# Single-residue changes in a minibinder against ribosomal protein uL22

Target, large ribosomal subunit protein uL22 of Cenarchaeum symbiosum: MGDFGYSFEGYDPTRHVRASLREKQISHKHAREISLHIRGMTVEKARDFLQAVIEKKRAVPFRRFKRQVGHRSDPGVMAGRYPEKSAAEFIKLLDNLESNAEYKGMDLDRLTIVGAVAHKGILIKRFIPRAMGRSTPKNNVLTHVELVAREA

Starting minibinder, 72 residues: GEEEEAEARLERKDEEMFEYIERRFQELVGELERGLEAAGGSERLTRAALERYYQKLSDVTSQQIVAVYESQ

Computed backbone of the complex, before any changes:
Amino acid sequence: MGDFGYSFEGYDPTRHVRASLREKQISHKHAREISLHIRGMTVEKARDFLQAVIEKKRAVPFRRFKRQVGHRSDPGVMAGRYPEKSAAEFIKLLDNLESNAEYKGMDLDRLTIVGAVAHKGILIKRFIPRAMGRSTPKNNVLTHVELVAREA
Amino acid sequence: GEEEEAEARLERKDEEMFEYIERRFQELVGELERGLEAAGGSERLTRAALERYYQKLSDVTSQQIVAVYESQ
Repeated sequence: MGDFGYSFEGYDPTRHVRASLREKQISHKHAREISLHIRGMTVEKARDFLQAVIEKKRAVPFRRFKRQVGHRSDPGVMAGRYPEKSAAEFIKLLDNLESNAEYKGMDLDRLTIVGAVAHKGILIKRFIPRAMGRSTPKNNVLTHVELVAREA
Repeated sequence: GEEEEAEARLERKDEEMFEYIERRFQELVGELERGLEAAGGSERLTRAALERYYQKLSDVTSQQIVAVYESQ
């Protein structure tokens, strides 16, 4: 008696499609906020949202900070509302995802994002001997994103 | 209110995801370090070690995404 009927709690390449961004120089915090926002959207809806962010028609909601009554806004806080560079990278990620889905014969109109996770990548100079000998290292932290979708 | 509770629930799922990925990231970095030492400066072997690392990271992360967000 085979056990092939067990619950499948993980990624299943017959039902899911995935794509990743590797070693991208985008803000990990911005990528995380985008990932949270697009979960559950169809790929089409997520693309429309990301395009609107690039065009500065829609902002990514950030819950960074609330100031007490009467204090001024910090200009730096507003710079995080339109993460255009991160949004552009996520559009490329969606393009790649759709290409993978087309190869599998999936219906792109029904393709729905199960989830996306952004996390810090490795420090390239730590593992690849191309580090500057004299320069103070910039914070060149890379970001990895993994996205999984399925037909809804 | 209800919006804050929904965000707290989502934050807990995200924390679960981040904690798991952080633990697995440290393990995978250790494997990568050994692969880079074995490569001995070879560009081809270095690229192979990096590709193995990213493939494993994608596998681990995609499994967890489904386990956390699709499971009820």

The site centred on the target's β-strands. Binder helix 2 lay across them, setting Ile65 against the target's Val114 to Val117 and Val148, and polar side chains near its Arg18, Arg22 and Glu146. Binder helix 1 ran alongside, meeting target Arg32, Val117 and Ile122.

All structures and effects on binding described here were computed, and are plausible estimates rather than measurements. Each round made one change to the incumbent, the best design up to that point.

## Round 1: Y69D

Binder Tyr69, late in helix 2, rested against target Arg39. The prediction marked Y69D as probably neutral, and the starting design stayed. The aspartate touched target Val114 and formed a salt bridge with Arg150, perhaps offsetting the lost aromatic contact.

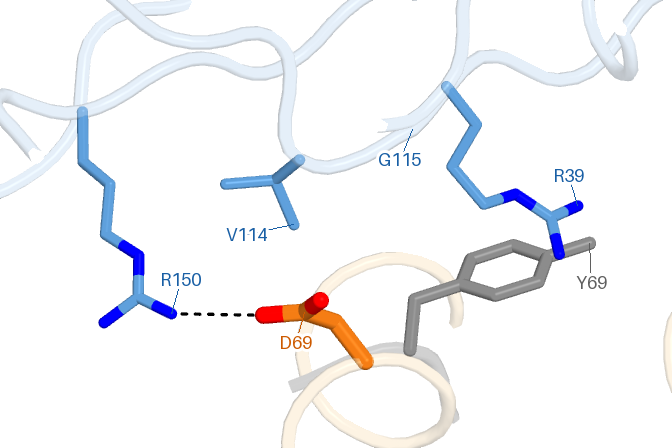
Y69D near target Arg39, Val114 and Arg150, with the old side chain gray, the new one orange and target residues blue. Only one of the repeated predictions is pictured each time, with dashes for its possible hydrogen bonds; the text follows the consensus of the predictions, so the two can differ.

## Round 2: F18Y

In binder helix 1, Phe18 lay against target Arg32 and Val117. With F18Y, the binder was predicted to bind more strongly, and it became the incumbent. Tyrosine kept both contacts and added a hydrogen bond to the backbone of target Ala118, the likely source of the gain.

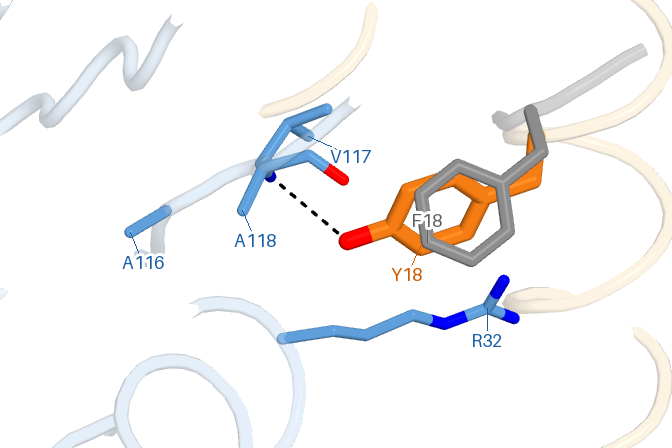
F18Y beside target Arg32, Val117 and Ala118.

## Round 3: D59E

Asp59 of binder helix 2 formed a salt bridge with target Arg18. With D59E, the modelled hold on the target loosened, so aspartate was retained. Glutamate met target Gly5 and Tyr6 instead, suggesting that its extra methylene carried the charge out of register with the arginine.

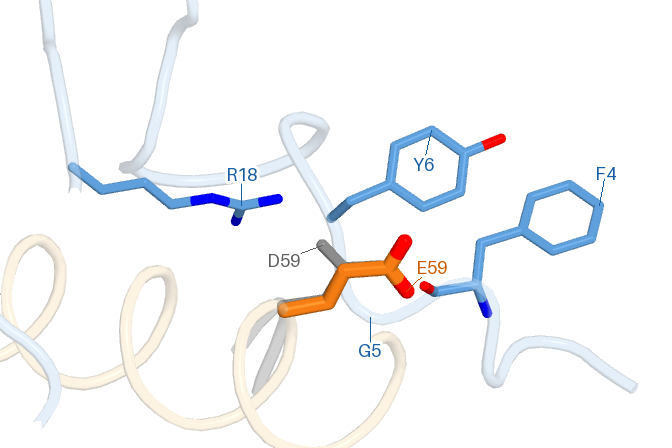
D59E with target Gly5, Tyr6 and Arg18.

## Round 4: S62A

Ser62 of binder helix 2 touched target Tyr11 and hydrogen-bonded to Arg18. In predicted binding, the S62A variant underperformed the incumbent and was dropped. Alanine contacted target Tyr11, Arg18 and Glu146, but this packing apparently could not replace the hydroxyl's bond.

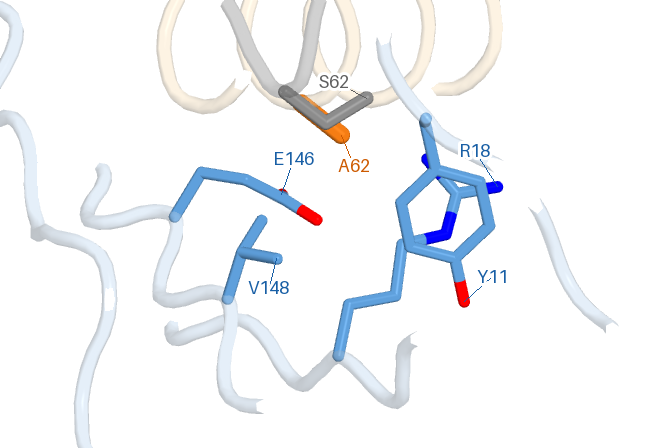
S62A among target Tyr11, Arg18 and Glu146.

## Round 5: S58E

Ser58 of binder helix 2 hydrogen-bonded to target Glu146 and, through its backbone, to Arg18. The computed verdict on S58E was an equivalent binder, and serine stayed. Glutamate kept the backbone bond, bonded to target Ser20 and paired with Arg22. Repulsion from nearby target Glu146 may have cancelled these gains.

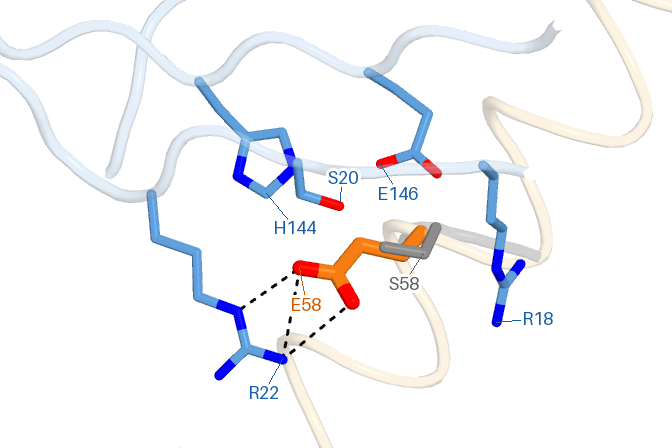
S58E with target Arg18, Ser20, Arg22 and Glu146.

## Round 6: E11Y

Glu11 of binder helix 1 had no stable partner on the target. E11Y was predicted to be roughly neutral and was not kept. The ring reached target Leu36, Arg63 and Arg64, but packing there seemed to add little.

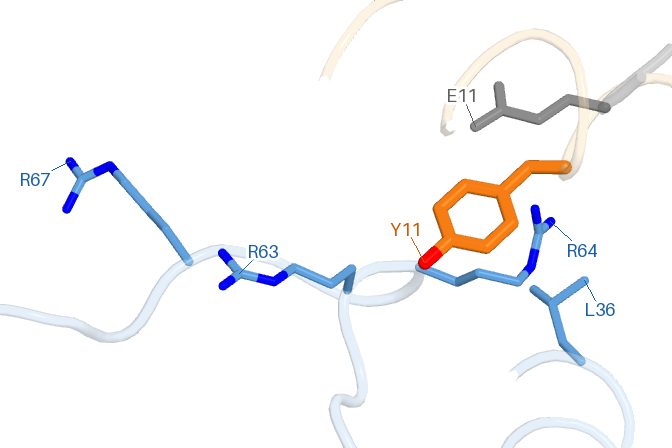
E11Y near target Leu36, Arg63 and Arg64.

## Round 7: L36F

The binder's own Leu36, late in helix 1, leaned on target Phe127. Carrying L36F, the binder was expected to bind about as strongly, so leucine remained. Phenylalanine lay against target Ile128 instead, plausibly an even exchange of hydrophobic contacts.

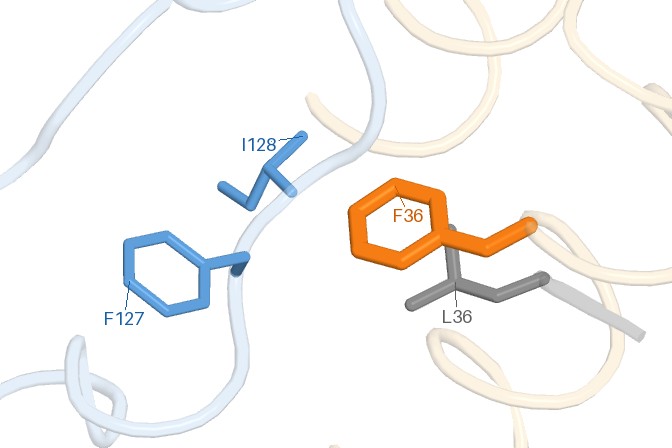
L36F beside target Phe127 and Ile128.

## Round 8: Q63S

Gln63 of binder helix 2 hydrogen-bonded to the backbone of target Tyr11. With Q63S, the predicted hold was essentially unchanged, and the incumbent stood. The shorter serine only grazed target Gly10 and Tyr11, suggesting that the glutamine's bond contributed little.

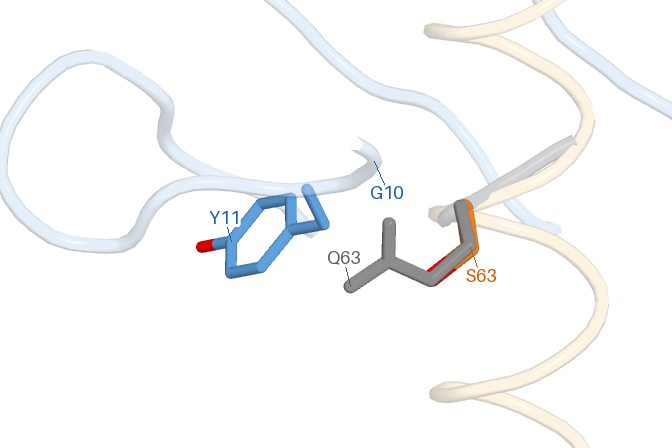
Q63S beside target Gly10 and Tyr11.

## Round 9: S71K

Ser71, at the end of binder helix 2, made no lasting target contact. The S71K variant's modelled binding paralleled the incumbent's, and it was set aside. Lysine found no steady partner either, which probably explains why its charge made no difference.

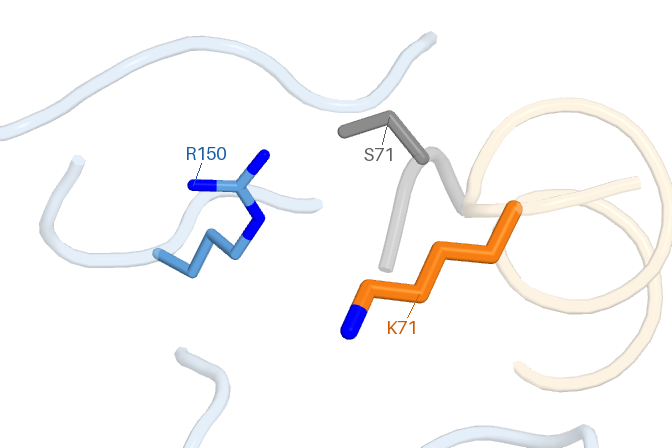
S71K with target Arg150.

## Round 10: Q63K

Q63K replaced binder Gln63, still bonded to the target's Tyr11 backbone, with a long cationic side chain. The predicted verdict was an equivalent binder, and glutamine stayed. Lysine merely brushed target Gly10 and Tyr11, again implying that the bond was dispensable.

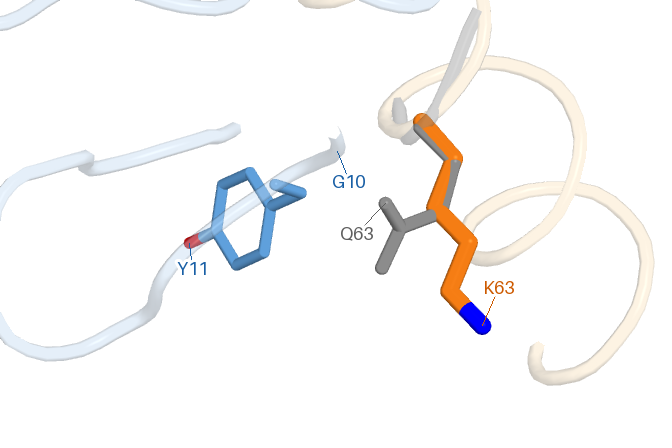
Q63K near target Gly10 and Tyr11.

## Round 11: S71Q

S71Q put a longer polar side chain at the unengaged binder Ser71. The change was computed to be probably neutral and was not carried forward. Glutamine hydrogen-bonded to the backbone of target Glu9, though a bond so near a presumably mobile chain end may be worth little.

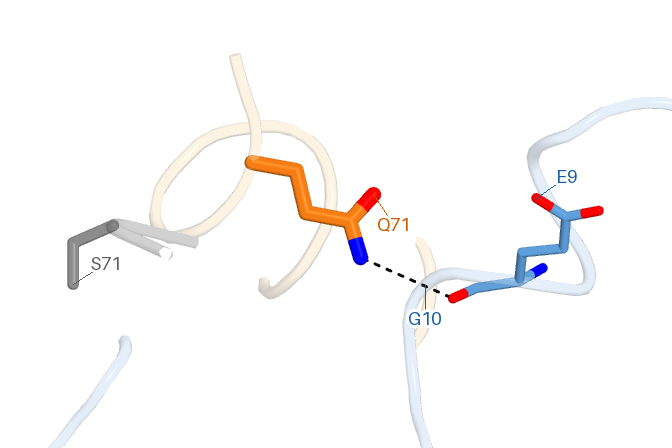
S71Q near target Glu9 and Gly10, with the old binder laid onto the new pose.

## Round 12: Q63N

Q63N shortened binder Gln63, the partner of target Tyr11, while preserving its amide. So changed, the binder was predicted to bind slightly more strongly and became the incumbent. Asparagine kept the bond to the target backbone, perhaps with less flexibility to lose on binding. Binder Asp14 also gained a salt bridge with target Arg32.

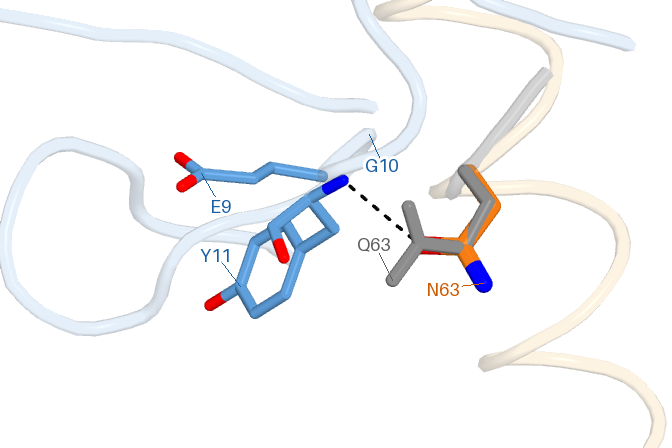
Q63N beside target Glu9, Gly10 and Tyr11.

## Round 13: N63H

Binder Asn63 now supplied the bond to the target's Tyr11 backbone. With N63H, the computed hold loosened, and asparagine was retained. Histidine preserved the bond and added packing against target Gly10 and Tyr11, so local contacts did not explain the decline. Salt bridges lost elsewhere, to target Arg32 and Arg126, may have contributed.

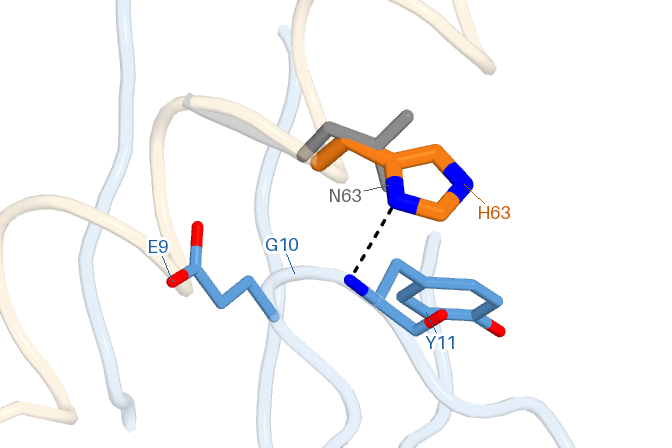
N63H beside target Glu9, Gly10 and Tyr11.

## Round 14: L50V

Leu50 of binder helix 2 made only glancing contact with target Ile122. The L50V variant matched the incumbent in predicted binding and was not adopted. The smaller valine had no steady contact, but there had apparently been little to lose.

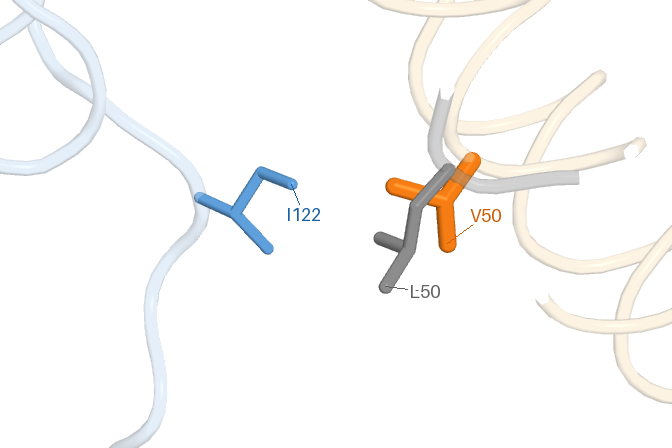
L50V with target Ile122.

## Round 15: S62A

S62A was repeated in the binder carrying Asn63, where Ser62 still touched target Tyr11 and bonded to Arg18. The modelled verdict was an impaired binder, and serine stayed. Alanine again sat against target Tyr11, Arg18 and Glu146 without the hydrogen bond, reinforcing the inference that the hydroxyl mattered.

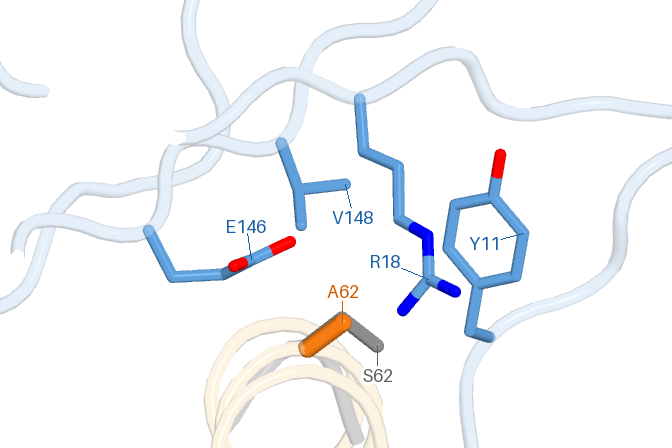
S62A with target Tyr11, Arg18, Glu146 and Val148.

## Round 16: D14W

Asp14 of binder helix 1 formed a salt bridge with target Arg32. The prediction classed D14W as probably neutral, leaving the incumbent in place. Tryptophan lay against target Arg39, while binder Glu11 paired with target Arg39 and Arg63, possibly compensating for the lost bridge.

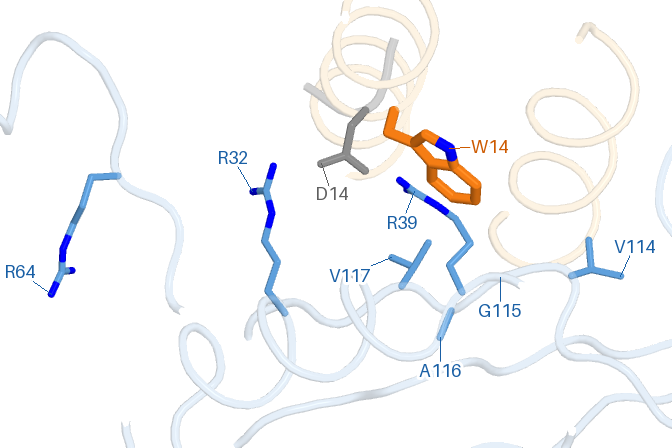
D14W near target Arg32, Arg39 and Arg64.

## Round 17: D14E

D14E lengthened binder Asp14, the partner of target Arg32, without altering its charge. With this change, the binder was expected to bind slightly more strongly, and it became the incumbent. Glutamate formed a salt bridge with target Arg64 instead, its longer reach perhaps allowing a better-placed ion pair.

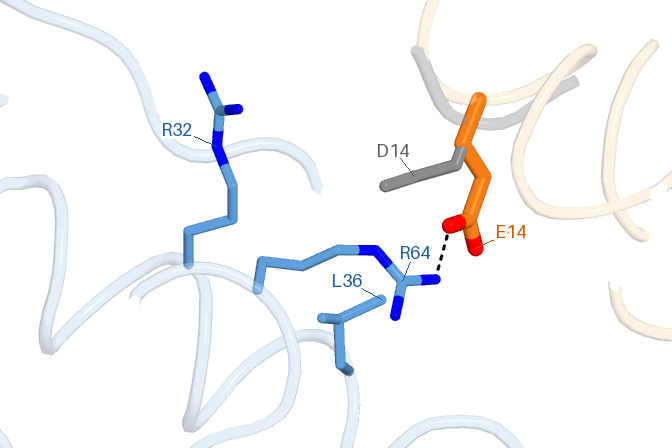
D14E with target Arg32, Leu36 and Arg64.

## Round 18: Y18Q

Binder Tyr18 lay against target Arg32 and Val117 and bonded to the Ala118 backbone. With Y18Q, the predicted hold was about the same, and tyrosine stayed. Glutamine lost the contact with target Val117 but kept the other two, suggesting that the hydrogen bond mattered more than the ring.

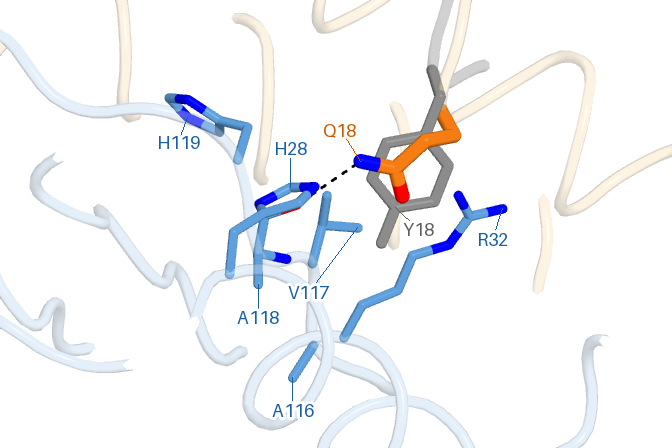
Y18Q beside target Arg32, Val117 and Ala118.

## Round 19: S58E

S58E was repeated on the current incumbent, whose Ser58 still bonded to target Arg18 and Glu146. The variant's computed binding paralleled the incumbent's, and it was not kept. Glutamate hydrogen-bonded to target Ser20 and His144 and paired with Arg22, but its proximity to target Glu146 again offered a plausible counterweight.

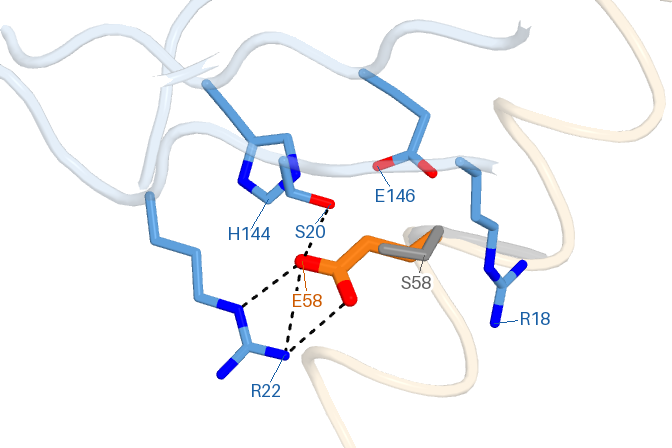
S58E among target Ser20, Arg22, His144 and Glu146.

## The final design and what the target favors

The best design, D14E+F18Y+Q63N, arose in round 17 and was predicted to bind far better than the start, with a confidently modelled interface.

Final sequence: GEEEEAEARLERKEEEMYEYIERRFQELVGELERGLEAAGGSERLTRAALERYYQKLSDVTSNQIVAVYESQ

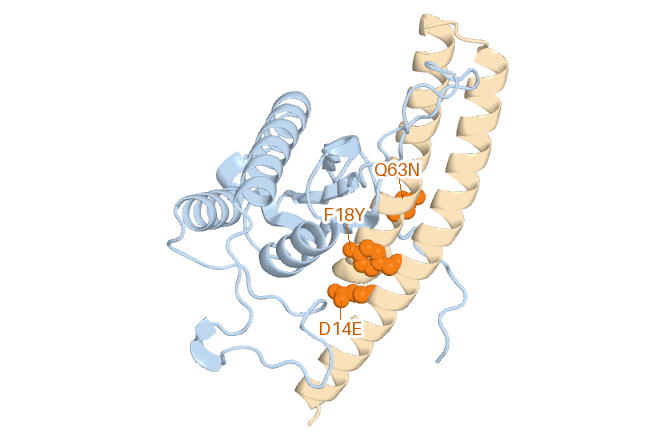
The final complex, with the target pale blue, the binder pale orange and side chains that differ from the start as orange spheres.

The predictions favored a hydrogen-bonding side chain at binder position 18, tyrosine or glutamine, able to reach the target's Ala118 backbone. They also favored short polar residues on binder helix 2: Asp59 and Ser62 to engage target Arg18 and, more modestly, Asn63 for the target's Tyr11 backbone. Glutamate at binder position 14 gave a slight advantage near target Arg64.

Binder Met17, Ile21, Phe25, Tyr54, Leu57, Ile65 and Val66 supplied packing, while Glu51 and Glu70 paired with target arginines. None of these was varied, so their importance was inferred from contacts alone.

The predictions disfavored lengthening binder Asp59, removing the hydroxyl of Ser62 or Tyr18, and replacing Asn63 with histidine. They showed no benefit from larger aromatic residues at binder positions 11, 14 and 36, or from an acid at position 58 beside target Glu146. Binder positions 50, 69 and 71 tolerated the changes tried without gaining from them.